Side-chain swaps in a nanobody against a GntR domain protein

The target was a GntR C-terminal domain-containing protein from Burkholderiales.

Target sequence: MTSPAAYAQSYRFRVLIEPAGILEPTFRLDVNRIRVCREEQQALVDGAVYEVSPAQIFDANTRLHETIASCSGNAFILDSLRRLNRIRRLMEYRKAVDRDQALRRCKEHLTLVDLLLDGQLEQASDFMRVHLRDAAREKQGAARPGERTR

Starting nanobody, numbered sequentially: QVQLQESGGGLVQAGGSLRLSCAASGRTNIINTMGWFRQAPGKEREFVAAVYKDGGSTYYADSVKGRFTISRDNAKNTVFLQMNSLKPEDTAVYYCAGSFLFIRTTSESDYSYWGKGTQVTVSS

Predicted complex (target, then binder):
């Protein structure tokens, strides 16, 4: 069973754990694996995001986030995210994909990876936090016309 | 916006060779993996071979390993399948396929771009 509350909680968990994983004392970037993820995101940005299935977009994005979590050196961070993502797949499967929003998130993934490759871990952590909060807000906010208060 | 066009199919005797080509056009930079699938009459489409964008990593179905060679010319956006020691069991429509994914994949559901296919017939 999926619900708006469960969906919101999944993003709140990700906001708690994914940025923190980048700041783990044992964090060590797997450069080869992250570059493979980057090539997939670059393909999405270059046009594939409008042509491929929602499941393929979800899988590529999930692989990126799990690759980053795997670099934390903390198996509990990775294992918890993997478990969450199996559940999230069911929730995301129910939603229509806004391809323009997906494109924006893929561009953010490129920025995030470039910060990691450049060794800017504090900046990457901060960027991940904003990225996840914006993604969560877009999915909730887009459902209610005129919801924005200034 | 990606088109894939196969060529090189035809009739060949058992033990013979054929070389298939697949030309990609349009937004070809988004294709990170290219490969071949085949479908024999009355059977499901099955994986044959694939190659990554850089041409370095290749992988094959067990039924064709050692007999078929896949290669990729990125400058011409073309993939080749050299098929040697052909058997009647290799008779099928061969499809070129492309994916934005960079992972090893033998599932047709991971490929988003498909050619129309070319017939290969191996007579005994």

All structures and changes in binding described here were predicted, not measured.

Variant 1. The first swap was F102L in the binder's CDR3, where the phenylalanine lay against target V36, E39 and E40. Once it was introduced, the predicted interaction strengthened, and this variant became the current lead. Leucine still touched V36 and E39 and kept a backbone hydrogen bond to E40, while binder K53 gained a salt bridge to target E39. The smaller side chain may have let the neighbouring loops settle more favorably.

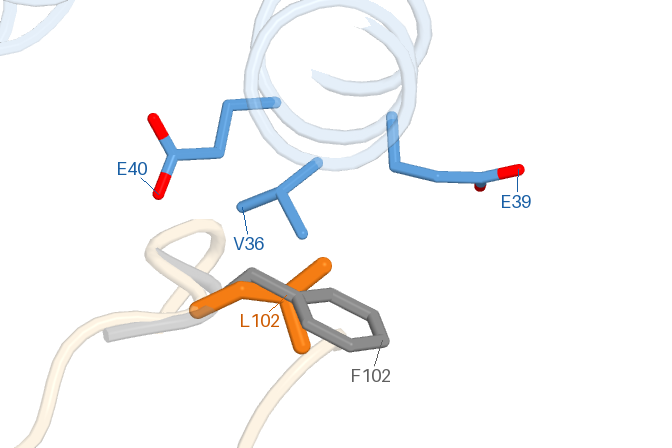
F102L beside target V36, E39 and E40, with the old side chain gray, the new one orange and target residues blue. Only one of the repeated predictions is pictured each time, with dashes for its possible hydrogen bonds; the description keeps to bonds found in a majority of the models.

Variant 2. Next came L101R/Y113F. Binder L101 had grazed target E40, A60 and R63, and Y113 had hydrogen-bonded to target E51. Predicted binding was greatly diminished. R101 formed a salt bridge with E40 but sat near the positive R63, F113 lost the hydrogen bond, and the K53 bridge disappeared. Charge repulsion or the missing hydroxyl could have been responsible.

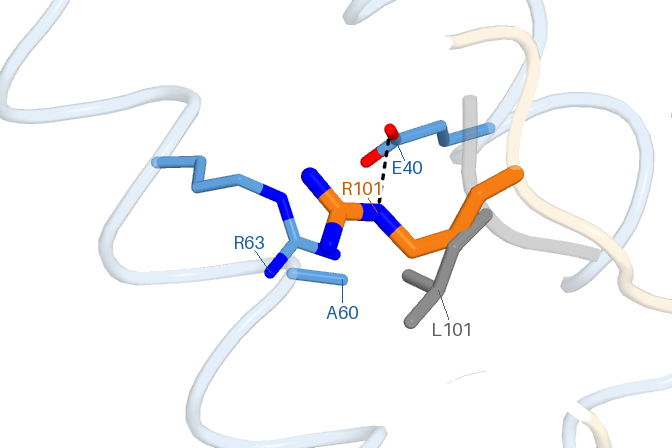
L101R with target E40, A60 and R63.

Variant 3. F100Y/S109Y altered binder F100, which nestled among target E40, L44, A48, V52, Q56 and A60, and S109, which made a backbone hydrogen bond to target Q56. The short version: much worse predicted binding. No reliable bound pose emerged. A hydroxyl may have been costly in that largely nonpolar pocket, or tyrosine too bulky at 109.

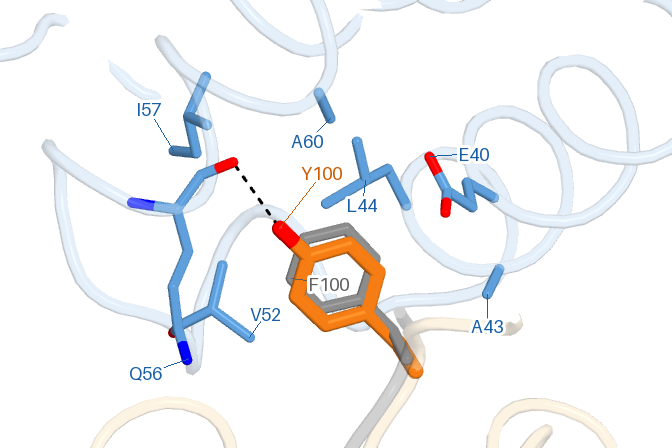
F100Y among target residues including L44, V52, Q56 and A60.

Variant 4. I30F/F100I changed the same phenylalanine along with I30 in CDR1, which rested on target A43, D46 and A48. With both installed, the nanobody was predicted to be a far inferior binder, and its placement became uncertain. Since both positions stayed hydrophobic, shape probably mattered.

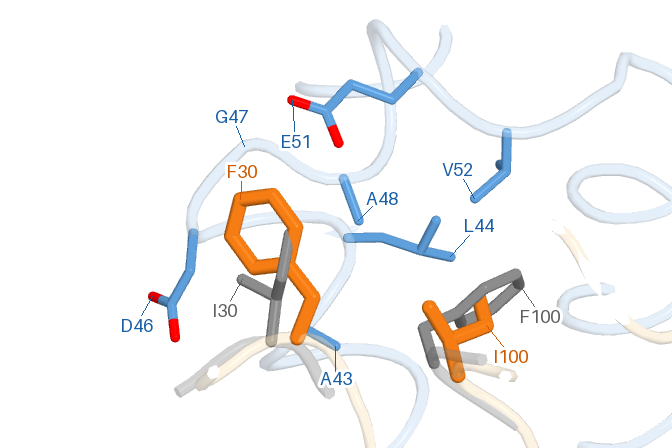
I30F/F100I near target A43, L44, D46, A48 and V52.

Variant 5. I103E/D110K replaced binder I103, which leaned on target R63, and D110, which only brushed target Q56. Once the pair was introduced, the modelled interaction strengthened greatly, and both swaps joined F102L in the current lead. E103 formed a salt bridge with R63, despite lying near target D59, and K110 formed one with D59. Binder F100 and L101 also gained packing against target A43 and A60, respectively. Charge matching was the likely reason, though neither swap was tested alone.

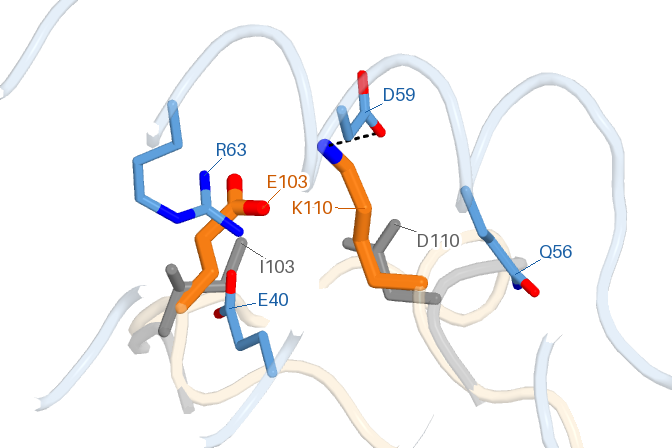
I103E/D110K with target E40, Q56, D59 and R63.

Variant 6. Here S57T was examined, at a CDR2 position with no lasting target contact. Predicted binding was essentially unaffected, and the swap was not kept. Threonine made no lasting contact either, which probably explained the result.

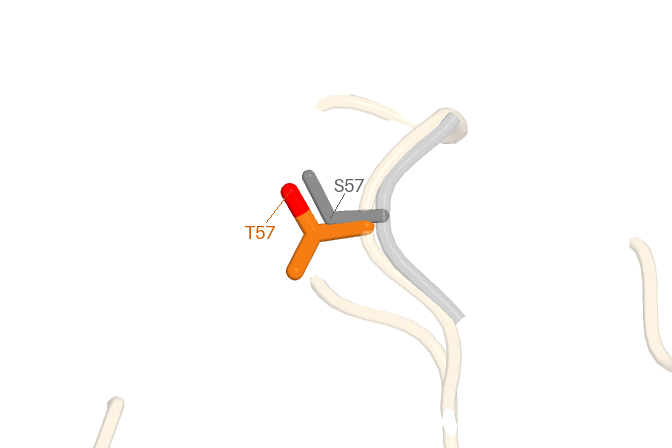
S57T, with no target residue near enough to draw.

Variant 7. N29L/F100L/L102F/K110R involved the binder's N29 hydrogen bond to target D46, its pocket-filling F100, its L102 packing against target V36 and E39, and its K110 bridge to target D59. In short, binding was predicted to be much worse. The complex could not be modelled with confidence, so the contacts singled out no cause.

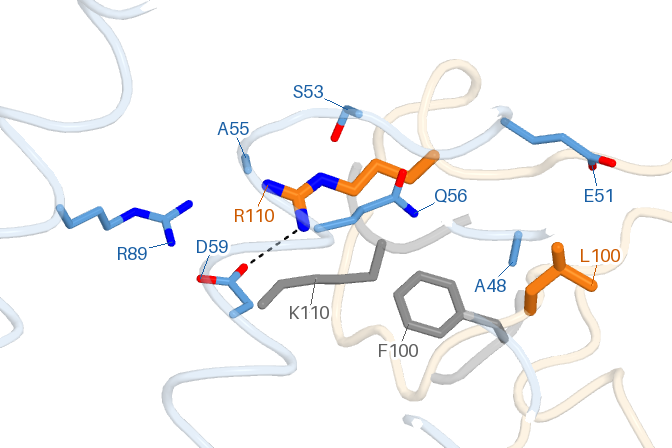
F100L and K110R near target residues including A48, E51, Q56 and D59.

Variant 8. F100L was then tried alone, replacing the ring that touched target E40, A43, L44, A48, V52, Q56 and A60. With leucine installed, the design was expected to be a far poorer binder, and no dependable pose was found. This one swap sufficed for a large loss, suggesting that the pocket needed the broad, flat ring and that hydrophobicity alone was not enough.

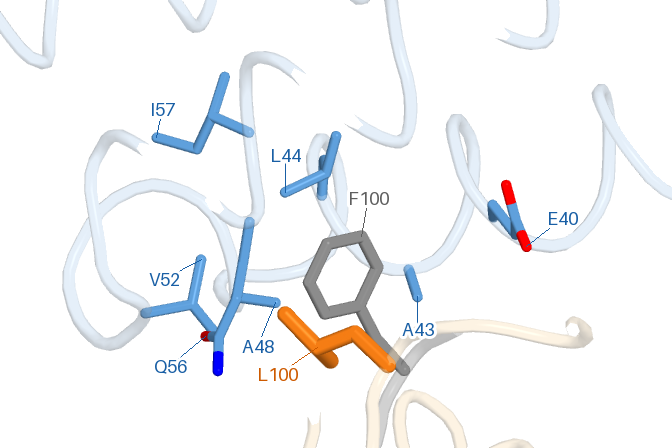
F100L laid onto the earlier design's pose, among target residues including A43, L44, A48 and V52.

Variant 9. T33V changed a CDR1 residue that did not consistently reach the target. After the swap, the predicted interaction persisted about unaltered, and the current lead stood. Valine made no steady contact either. Binder L101 and L102 gained packing against target Q56 and E40, respectively, while F100 lost target A48, shifts that may have offset each other.

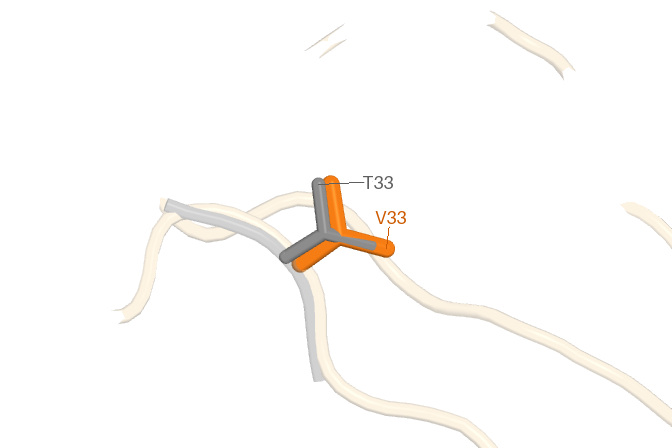
T33V, with no target residue within drawing distance.

Variant 10. Y52R/S57T/S99T/T105V covered four binder positions without stable target contacts. Computed binding was enhanced, and all four swaps entered the current lead. Only R52 reached the target, skimming V36, but binder L102 gained packing against target E40, and E103 gained contact with V36 and a backbone hydrogen bond to E40. The benefit may have come indirectly through the shape of CDR3, and no single swap could be credited.

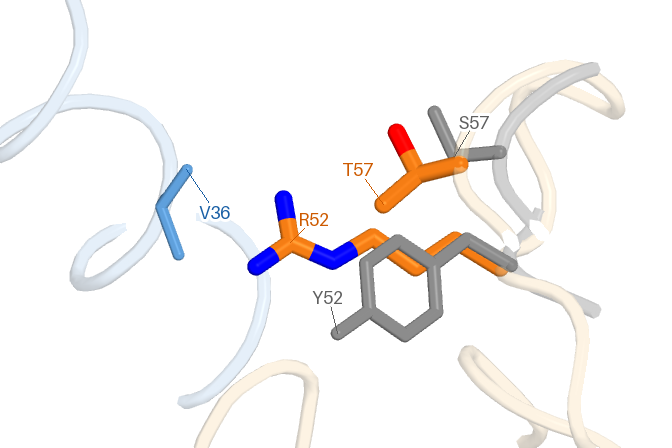
Y52R and S57T with target V36.

Variant 11. In R27Y/N29L/L101I/R104I, binder R27 had touched target G47, N29 had bonded to target D46, L101 had rested on target E40 and A60, and R104 had sat near target R63. The short version: binding was predicted to be much weaker. Without a trustworthy pose the cause remained unclear, but any relief of repulsion at 104 was apparently outweighed.

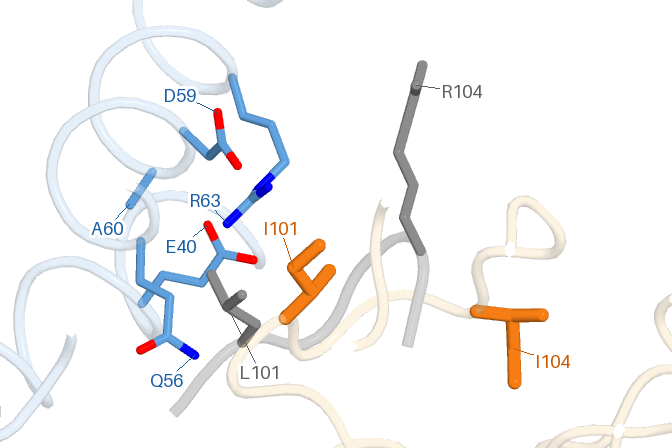
L101I and R104I with target E40, Q56, D59, A60 and R63.

Variant 12. L102I/S112V replaced binder L102, which lay against target V36, E39 and E40, and S112, which hydrogen-bonded to target Q56. With these installed, the nanobody was modelled as a far inferior binder. I102 kept the same contacts, whereas V112 gave up its hydrogen bond for packing against target V52, and binder N29 lost its bond to target D46. The missing serine hydroxyl was a plausible cause, although branching at 102 could also have strained the loop.

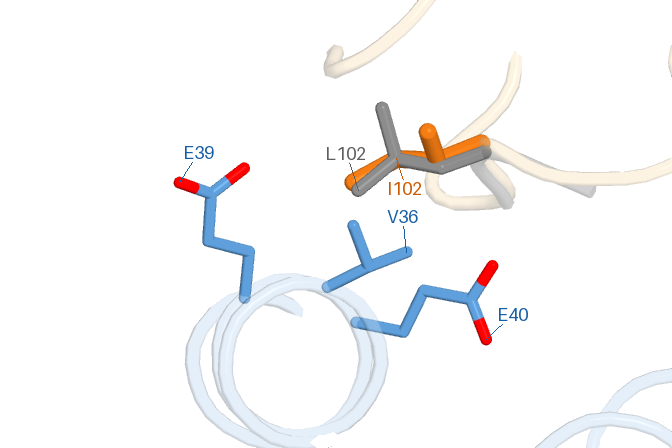
L102I beside target V36, E39 and E40.

Variant 13. N32S shortened a CDR1 residue that hydrogen-bonded to the backbone of target E39. Once it was introduced, the predicted interaction weakened. Serine merely grazed target E39 and A43, and the bond from binder N29 to target D46 also vanished. Serine was probably too short to reach where the asparagine amide had.

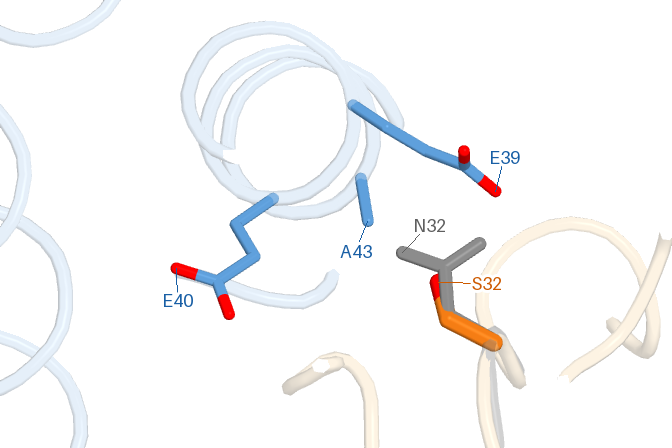
N32S with target E39, E40 and A43.

Variant 14. Y113W was examined where the binder's tyrosine both touched and hydrogen-bonded to target E51. Expected binding was about unchanged, so tyrosine stayed. Tryptophan kept both interactions and also reached target V52, suggesting that another aromatic hydrogen-bond donor could serve. The bond from binder N29 to target D46 was lost here too, so its loss did not always signal a poorer design.

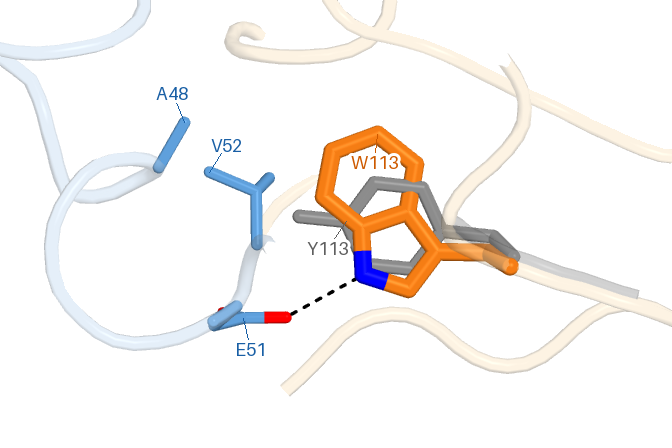
Y113W with target A48, E51 and V52.

Variant 15. N32G/F100I/L102K/Y113Q changed the binder residues that bonded to the target's E39 backbone, filled its pocket, covered its V36, E39 and E40, and bonded to its E51. The short version: far worse computed binding. No convincing pose was obtained. Losing the F100 ring may have been enough, as with F100L, but the other swaps could have contributed.

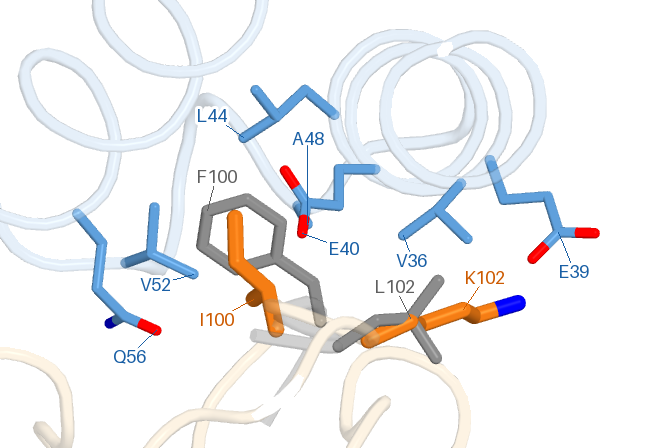
F100I and L102K among target residues including V36, E39, L44 and V52.

Variant 16. I30F/L102E replaced binder I30, set against target A43, D46 and A48, and L102, set against target V36, E39 and E40. With the pair installed, the design was predicted to be a much poorer binder. F30 shifted from A43 toward target G47 and E51, and E102 put a negative charge beside E39. Binder F100 lost A48, and E103 lost its contacts with V36 and E40. Repulsion and crowding were both plausible causes.

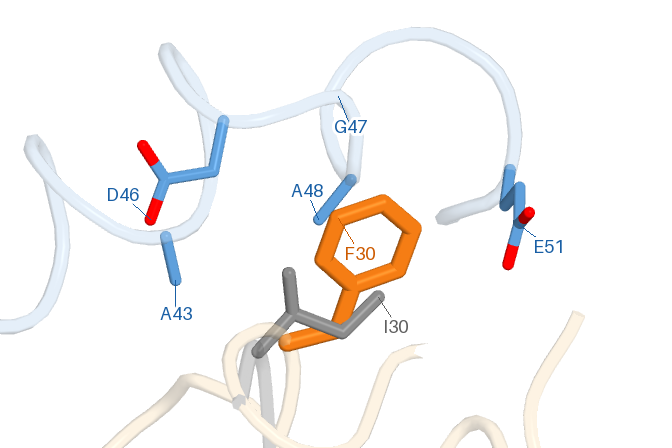
I30F with target A43, D46, G47, A48 and E51.

The best design was variant 10, which carried Y52R/S57T/S99T/F102L/I103E/T105V/D110K and was predicted to bind far better than the starting nanobody.

Final sequence: QVQLQESGGGLVQAGGSLRLSCAASGRTNIINTMGWFRQAPGKEREFVAAVRKDGGTTYYADSVKGRFTISRDNAKNTVFLQMNSLKPEDTAVYYCAGTFLLERVTSESKYSYWGKGTQVTVSS

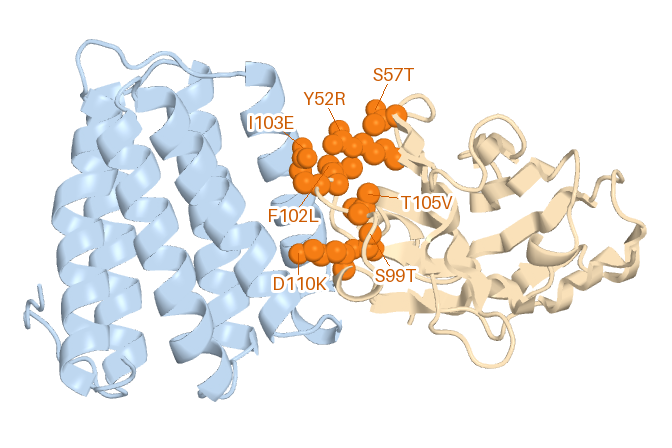
The whole final complex, with the target pale blue, the binder pale orange and side chains changed from the start as orange spheres.

Against this target, the predictions favored a binder anchored by F100 in the pocket around target A43, L44, A48, V52 and A60. Every variant that replaced this ring fared far worse, although only leucine was tested alone. At binder 102, leucine was preferred to phenylalanine. Together, an acidic residue at 103 and a basic one at 110 suited target R63 and D59, though E103 ended with packing and a backbone bond in place of its salt bridge.

Around this core, the predictions favored asparagine at binder 32 for the target's E39 backbone and accepted either tyrosine or tryptophan at 113 for its E51. Less directly, they supported keeping the binder's aliphatic I30 and L101, and the S112 hydroxyl facing target Q56. Extra bulk at 30 and charges at 101 or 102 looked best avoided, though these were tried only alongside other swaps.